# Recognition of a GGDEF domain by a three-helix minibinder

The target is a GGDEF domain-containing protein from Burkholderiales, and the binder is a minibinder of 77 residues.

Target sequence: MALCERNNDELCALFIDLDGFKAVNDTLGHAAGDQLLREVSQRIAKACRTSDICSRLGGDEFAVALIHSSLEQSRVFATRLVELISQPYFLDGHRAEVSASIGVSHFPGTATDVDTLLRKADQAMYGAKAAGKRRVRTAI

Starting binder sequence: MSFKEKIEQAYKEMEKYLKKFKKNPKSYINALYALYYLAAYIEYLEQEGEDSEELKELKKEQKEVYKIYKKLRKEEQ

Predicted starting complex, target first:
């Protein structure tokens, strides 16, 4: 697992929460919501390197681990993910849009071990939601 | 590290954090880390094309841990 490879160089964790996913389920139904989640997963996976793993944690939440990535590189990548996720979806002929709130944490910069890295990314993601959503926040 | 070695490592991490979570299931940190490594292991199995009863049970457990994690995260603020 990438986040537990202490002997590697830099690591970043990204925690991603979709903004507006509930509205898609409420207006277009759960089948459309499930299709949206599959398409979001595909967009994230296409943006990742073959060595990276995008995991769906549950509901509308995802995580990405970036190995050998600086904090700045990971912030640029996370900003790109917000843009990619924000592109329109066509779910059985209906147009839908969501955005993303992303928290980024960096080892060894903002976190000194595995127990801190994921927690800080999760907290930063919530900070992005609280700050107005559709944005990236870096853990401190 | 080979893909096979990555799967073996992901399994070990998942088992470690699931054990910690089951010992203290009201810990936000334990739930968070159990969820993350469980999800990662499931992803590796799916990339390998796995479609087993074990994978189905892991996905069921992921849903339960996710519900607990979300509740604890709300309380944690």
């Amino acid at each position: 697992m990438a986040l537990c490879e202490r002997n590697n160089d830099e690591l970043c964790a990204l925690f991603i929460d979709l903004d507006g996913f509930k509205a898609v389920n409420d207006t277009l139904g759960h089948a459309a919501g499930d299709q949206l989640l599959r398409e979001v997963s595909q967009r994230i996976a296409k943006a990742c390197r073959t060595s990276d793993i995008c995991s769906r944690l549950g509901g509308d939440e995802f995580a990405v681990a970036l190995i050998h990535s600086s904090l700045e590189q990971s912030r640029v990548f996370a900003t790109r993910l917000v843009e990619l996720i924000s592109q329109p979806y066509f779910l059985d002929g209906h147009r839908a849009e969501v955005s993303a709130s992303i928290g980024v944490s960096h080892f060894p910069g903002t976190a000194t071990d595995v127990d801190t890295l994921l927690r800080k990314a999760d907290q930063a993601m919530y900070g992005a939601k609280a700050a107005g959503k559709r944005r990236v926040r870096t853990a401190i | 590290m080979s893909f096979k070695e990555k799967i073996e490592q992901a399994y070990k991490e998942m088992e470690k954090y699931l054990k910690k979570f089951k010992k203290n299931p009201k810990s936000y940190i334990n739930a968070l880390y159990a969820l993350y490594y469980l999800a990662a292991y499931i992803e590796y199995l799916e990339q390998e094309g796995e479609d087993s009863e074990e994978l189905k049970e892991l996905k069921k457990e992921q849903k339960e841990v996710y519900k607990i994690y979300k509740k604890l995260r709300k309380e944690e603020q």

Everything said here about structure and binding comes from computation; nothing was measured.

## The site

GGDEF domains are best known for making the bacterial second messenger cyclic di-GMP, and part of the motif that names them, Gly58 to Glu61, lies within this site. Around it the target offers three kinds of surface. One is nonpolar, with Phe15, Ile53, Leu57, Ala63 and Leu118. One is acidic, with Asp17, Glu61, Asp115 and Asp122. The third is exposed backbone, notably at Arg56 and Gly58.

In the starting model, helix 2 of the binder supplied most of the contacts. Its Leu32 and Tyr36 met Phe15 and Leu118, its Leu35 and Ala39 met Leu57, and its Tyr28 hydrogen-bonded to target Asp122. Helix 3 added Gln62, Tyr66, Tyr69 and Arg73, facing target residues from Arg56 to Glu61 and Asp122.

Each candidate below was built on the incumbent, the best design so far, and compared with it.

## I29L

The first candidate carried a single mutation, I29L, in helix 2, and its predicted affinity rose. It became the incumbent. Binder Ile29 had rested against target Arg119, and Leu29 did the same. The swap kept size and polarity nearly constant, so the contact at this position does not explain the gain. Elsewhere in the model, binder Tyr17 picked up a hydrogen bond to target Asp115, while binder Tyr33 lost two of its hydrogen bonds to target backbone.

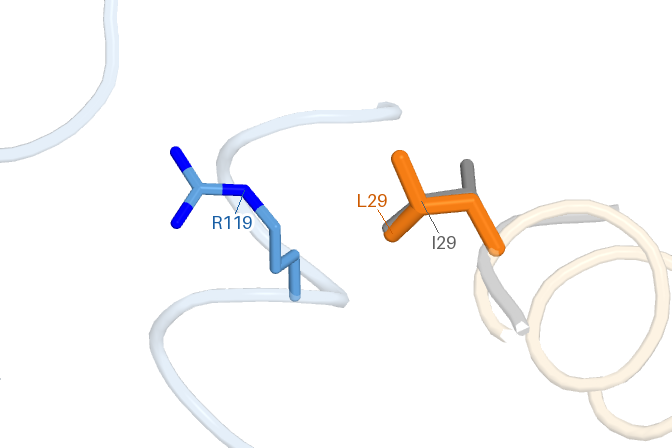
I29L beside target Arg119, with the old side chain in gray, the new one in orange and the target in blue. The close-ups each come from a single predicted structure, whose polar contacts are dashed; the text counts only contacts that most of the models share.

## E48A and R73Q

Two mutations came together here, E48A in helix 2 and R73Q in helix 3, and the pair was predicted to boost binding. Both were carried forward. Binder Glu48 had no steady contact with the target, and neither did Ala48. Binder Arg73 had formed salt bridges with target Glu61 and Asp122; Gln73 kept only a hydrogen bond to Asp122. Giving up charge pairing would not ordinarily be expected to help, so the contacts leave the gain unexplained, and it cannot be assigned to either mutation.

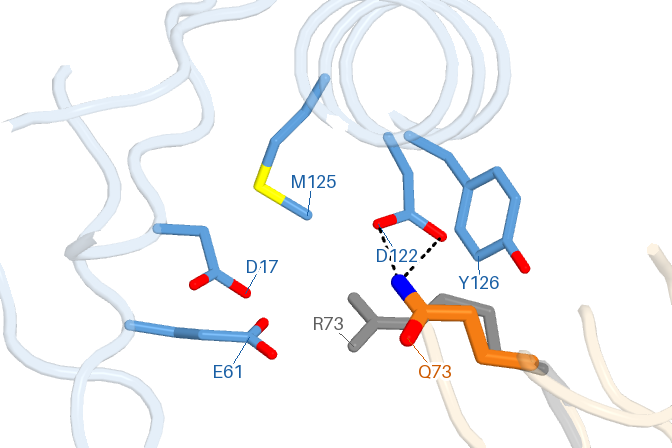
R73Q near target Glu61 and Asp122.

## Y66F

This mutation in helix 3 was predicted to be harmless: the candidate ranked level with the incumbent, which stayed in place. Binder Tyr66 lay against target Leu57, Gly58, Gly59 and Glu61, with hydrogen bonds to the backbone of Gly58 and to Glu61. Phe66 kept all the packing and lost both hydrogen bonds. The likely inference is that the aromatic ring matters more here than the hydroxyl.

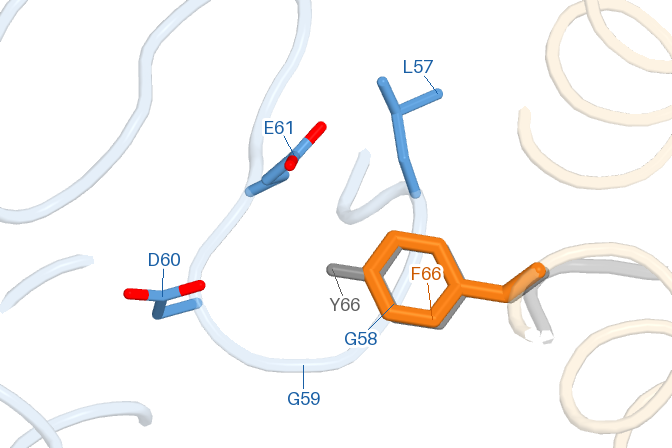
Y66F against target Leu57, Gly58, Gly59 and Glu61.

## Y69F and Q77N

With Y69F in helix 3 and Q77N in the C-terminal loop, predicted affinity fell sharply, and the incumbent was kept. Binder Tyr69 had packed on target Asp122 and hydrogen-bonded to it, whereas Phe69 made only marginal contact with Glu61 and Asp122. At position 77, contact with target Tyr126 survived the change. Phenylalanine cannot hydrogen-bond through its side chain, which probably suits an acidic neighbor poorly. Still, the two mutations were never separated, so the blame stays shared.

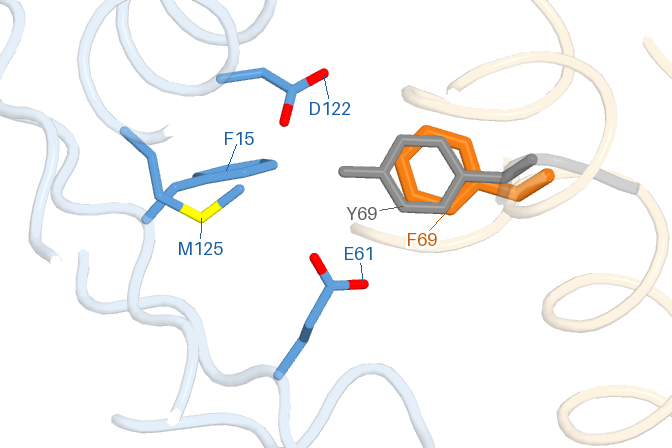
Y69F near target Glu61 and Asp122.

## E13A and Y28G

E13A in helix 1 and Y28G in helix 2 together were predicted to be severely harmful, and neither was kept. Binder Glu13 had only grazed target Ala2, and Ala13 had no steady contact. The larger change was at position 28, where Tyr28 had hydrogen-bonded to target Asp122 and Gly28, with no side chain to offer, touched nothing steadily. Contacts further away went too, including one of binder Gln62's hydrogen bonds to target backbone. This candidate alone cannot say which mutation did the damage.

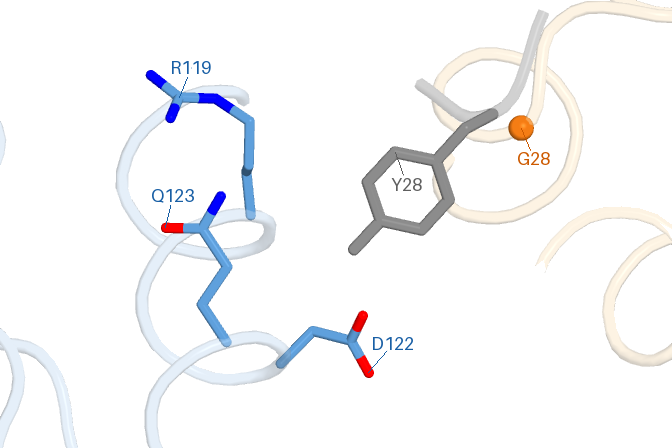
Y28G near target Arg119 and Asp122.

## L35Y

Replacing Leu35 in the middle of helix 2 with tyrosine was predicted to diminish binding greatly, and the incumbent held. Leu35 had packed on target Leu57, one nonpolar side chain against another. For Tyr35 the model gave no placement that could be trusted, so its contacts cannot be described. Tyrosine is larger and carries a polar hydroxyl, and either property may have been unwelcome at this spot.

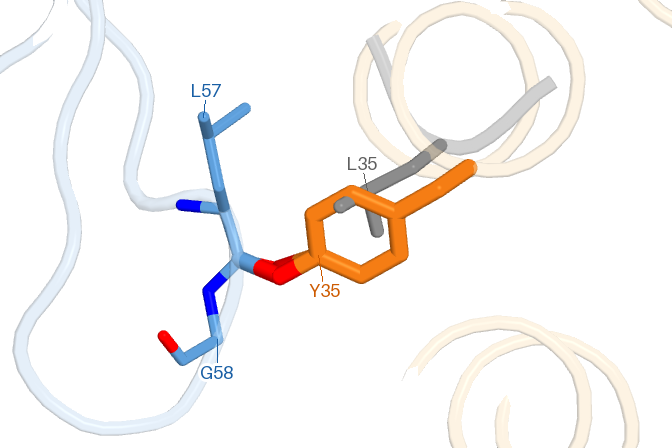
L35Y beside target Leu57 and Gly58.

## L35E

The same position was then given a glutamate, and this too was predicted to be harmful, clearly though less drastically than tyrosine. The incumbent remained. Glu35 still lay against target Leu57, so the contact survived in name while its chemistry changed. A negative charge gains little from a nonpolar partner, which is a plausible reason for the loss.

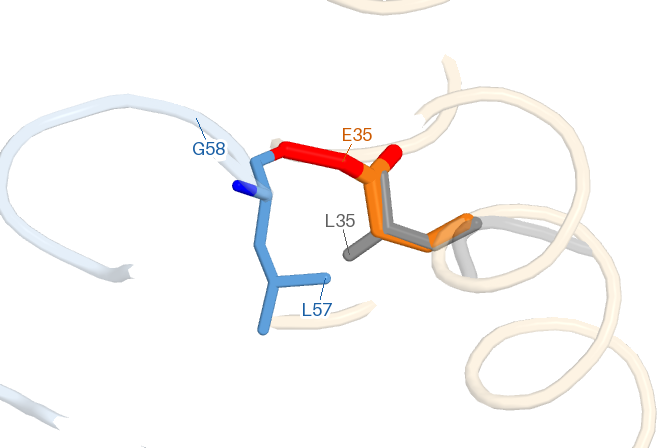
L35E beside target Leu57 and Gly58.

## Y36N and Q77V

Y36N in helix 2 was combined with Q77V in the terminal loop, and predicted affinity dropped steeply. Both were discarded. Binder Tyr36 had reached target Met1, Phe15, Ala63 and Leu118; Asn36 kept only Phe15 and Leu118. Val77 held on to target Tyr126, as Gln77 had. The small, polar asparagine seems a poor replacement for a ring in nonpolar surroundings, although the pairing prevents a firm assignment.

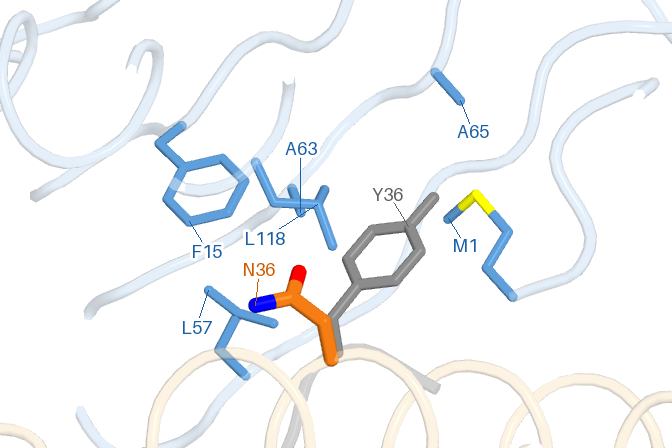
Y36N among target Met1, Phe15, Ala63 and Leu118.

## Y36L

Here position 36 was changed alone, to leucine, and the mutation was again predicted to be strongly harmful. The incumbent stood. Leu36 lost all four of Tyr36's partners, Met1, Phe15, Ala63 and Leu118, and touched target Leu57 instead. Since leucine is itself nonpolar, greasiness alone was evidently not enough; the larger aromatic side chain appears to be what fills this part of the site.

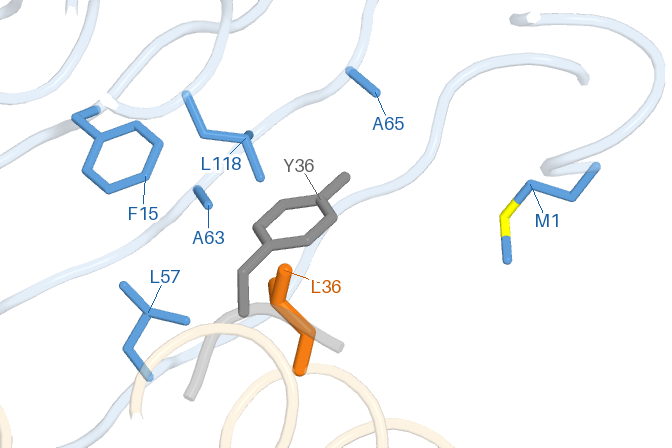
Y36L among target Met1, Phe15, Leu57, Ala63 and Leu118.

## Y37F

One residue along helix 2, Y37F made no real difference to predicted affinity, and the incumbent was retained. Binder Tyr37 had packed on target Leu118, and Phe37 packed on Leu118 and Val114. The hydroxyl had made no hydrogen bond to the target in the incumbent's model, so its removal would be expected to cost little.

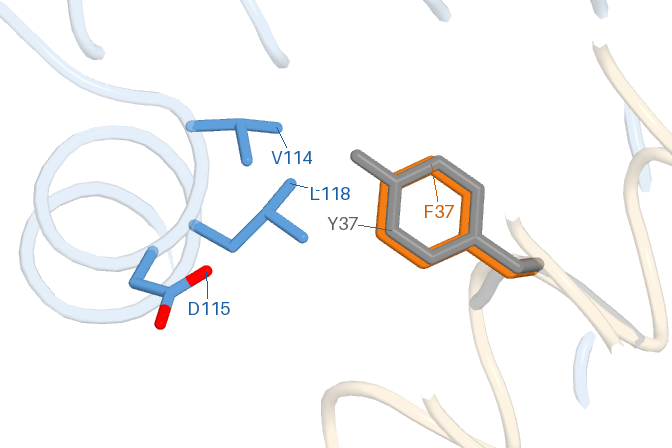
Y37F near target Val114 and Leu118.

## Q62Y

Q62Y, in helix 3, was predicted to be harmful by a wide margin and was dropped. The side chain of binder Gln62 had hydrogen-bonded to the backbone of target Arg56 and Leu57. Tyr62 had no reliably modelled position, so what replaced those bonds is unknown. A plausible reading is that the bulkier aromatic side chain could not stand in for the compact amide.

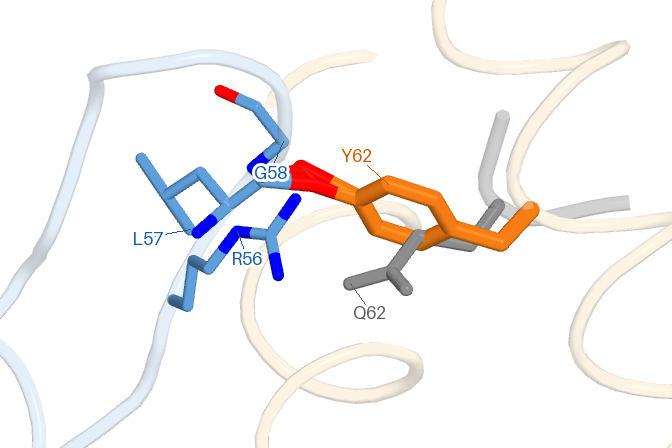
Q62Y near target Arg56, Leu57 and Gly58.

## Y37W and E43M

Two helix 2 mutations, Y37W and E43M, were made together, and the candidate was predicted to bind far more weakly than the incumbent, which stayed. Binder Tyr37 had packed on target Leu118, but Trp37 was modelled against Ile53. Met43 kept the contacts of Glu43 with target Cys54 and Ser55. The bulk of tryptophan may have been the problem, given that phenylalanine was tolerated at 37, but E43M was not tested by itself.

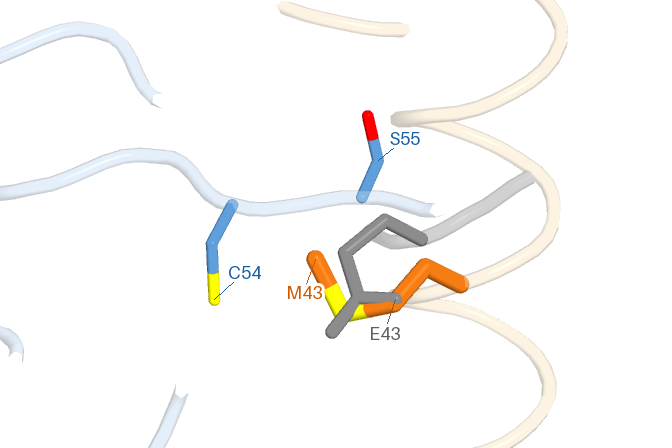
E43M beside target Cys54 and Ser55.

## Y28L

With Y28L as the only change, predicted affinity again fell a long way, and the incumbent was kept. Leu28, like Gly28 earlier, had no steady contact with the target, and the hydrogen bond from Tyr28 to Asp122 was gone. Because this mutation stood alone, it shows that losing Tyr28 is enough for a large predicted loss. Leucine has bulk but no hydrogen-bonding group, so the polar contact with Asp122 is the likelier need.

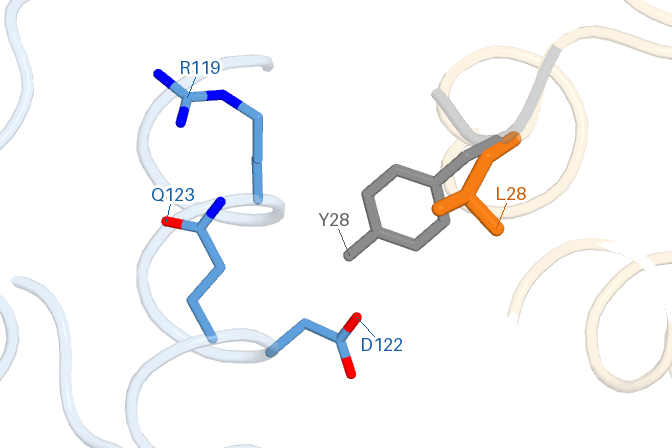
Y28L near target Arg119 and Asp122.

## A40V

A40V, in helix 2, was predicted to be helpful, and it became part of the new incumbent. Binder Ala40 had scarcely met target Ser55, while Val40 packed on Ile53. The extra nonpolar bulk beside a nonpolar partner offers a reasonable explanation. The model also showed binder Lys70 in a new salt bridge with target Asp17, though with target Lys129, of like charge, close by.

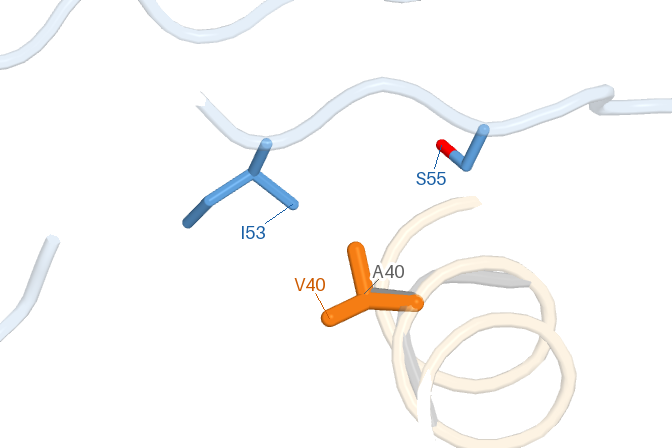
A40V near target Ile53 and Ser55.

## A39S and Y66F

Y66F returned, now joined by A39S in helix 2, and the pair left predicted affinity about where it was. The incumbent did not change. Ser39 kept the contact of Ala39 with target Leu57 and added a hydrogen bond to the backbone of Arg56. Phe66 once more kept its packing and lost its hydrogen bonds to Gly58 and Glu61.

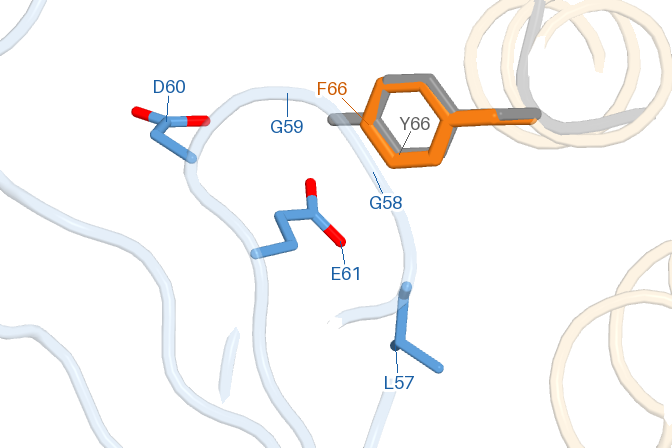
Y66F, from the candidate that also carried A39S, against target Leu57, Gly58, Gly59 and Glu61.

## A39S

Alone, A39S was also predicted to be harmless, without any gain, and Ala39 stayed. The new hydrogen bond to the backbone of target Arg56 appeared again, as did the packing on Leu57. In the same model, binder Lys70 lost its salt bridge with target Asp17, which might have offset the added bond.

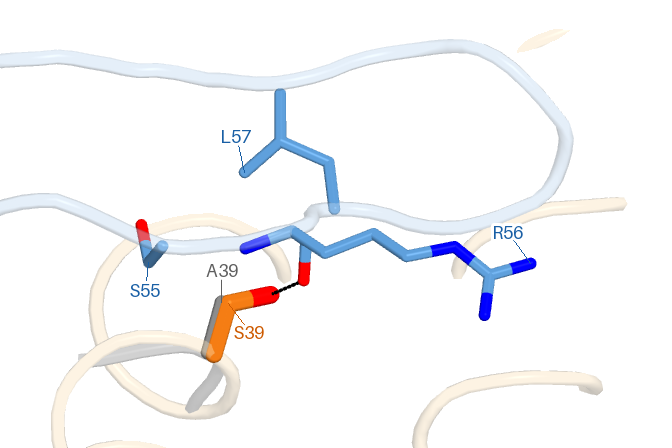
A39S near target Arg56 and Leu57.

## Y17K and A39S

Y17K in helix 1, together with A39S, was predicted to be neutral, so the incumbent stood. Binder Tyr17 had packed on target Asp115 and hydrogen-bonded to it; Lys17 formed a salt bridge with the same residue. Opposite charges make that a sensible exchange. Ser39 behaved as before.

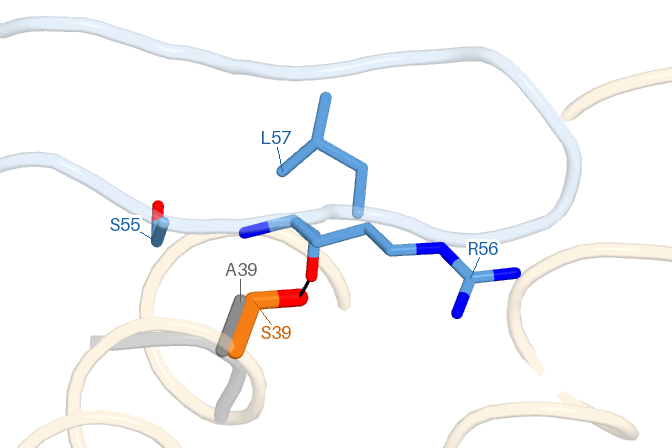
A39S, from the candidate that also carried Y17K, near target Arg56 and Leu57.

## The final design

The best design overall was the incumbent set by A40V, which carries I29L, E48A, R73Q and A40V. Its predicted affinity is far above that of the starting design, and its interface is modelled with confidence.

Final binder sequence: MSFKEKIEQAYKEMEKYLKKFKKNPKSYLNALYALYYLAVYIEYLEQAGEDSEELKELKKEQKEVYKIYKKLQKEEQ

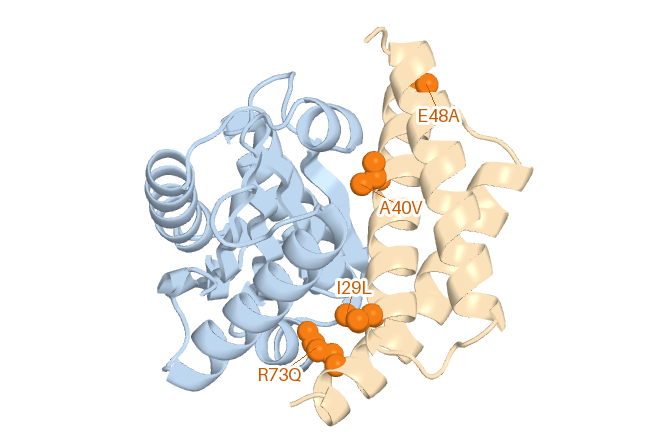
The whole final complex, with the target in pale blue, the binder in pale orange and the side chains that differ from the start as orange spheres.

## What this target wants from a binder

The predictions favor a helix 2 that presents nonpolar and aromatic side chains to the target's nonpolar patch. Position 35 should stay leucine against target Leu57, since both tyrosine and glutamate were predicted to be harmful. Position 36 calls for tyrosine among Met1, Phe15, Ala63 and Leu118; leucine alone failed, as did asparagine in a pair. Position 40 gains from valine beside Ile53, and leucine is preferred over isoleucine at 29, for reasons the contacts do not show.

Polar contacts matter at chosen points. Tyr28 should be kept for its hydrogen bond to target Asp122, and Gln62 for its bonds to the backbone of Arg56 and Leu57. Tyr69 probably belongs with them, though it was changed only alongside Q77N. Glutamine at 73 is acceptable facing Asp122, but its own share of the gain is unknown.

Other positions are more forgiving. Phenylalanine can replace tyrosine at 37 and 66, serine can replace alanine at 39, and lysine seems tolerated at 17 opposite Asp115. What the predictions advise against is charge or a poorly fitting ring at 35, loss of the ring at 36, loss of the hydrogen-bonding side chain at 28, an aromatic at 62 and, with less certainty, tryptophan at 37.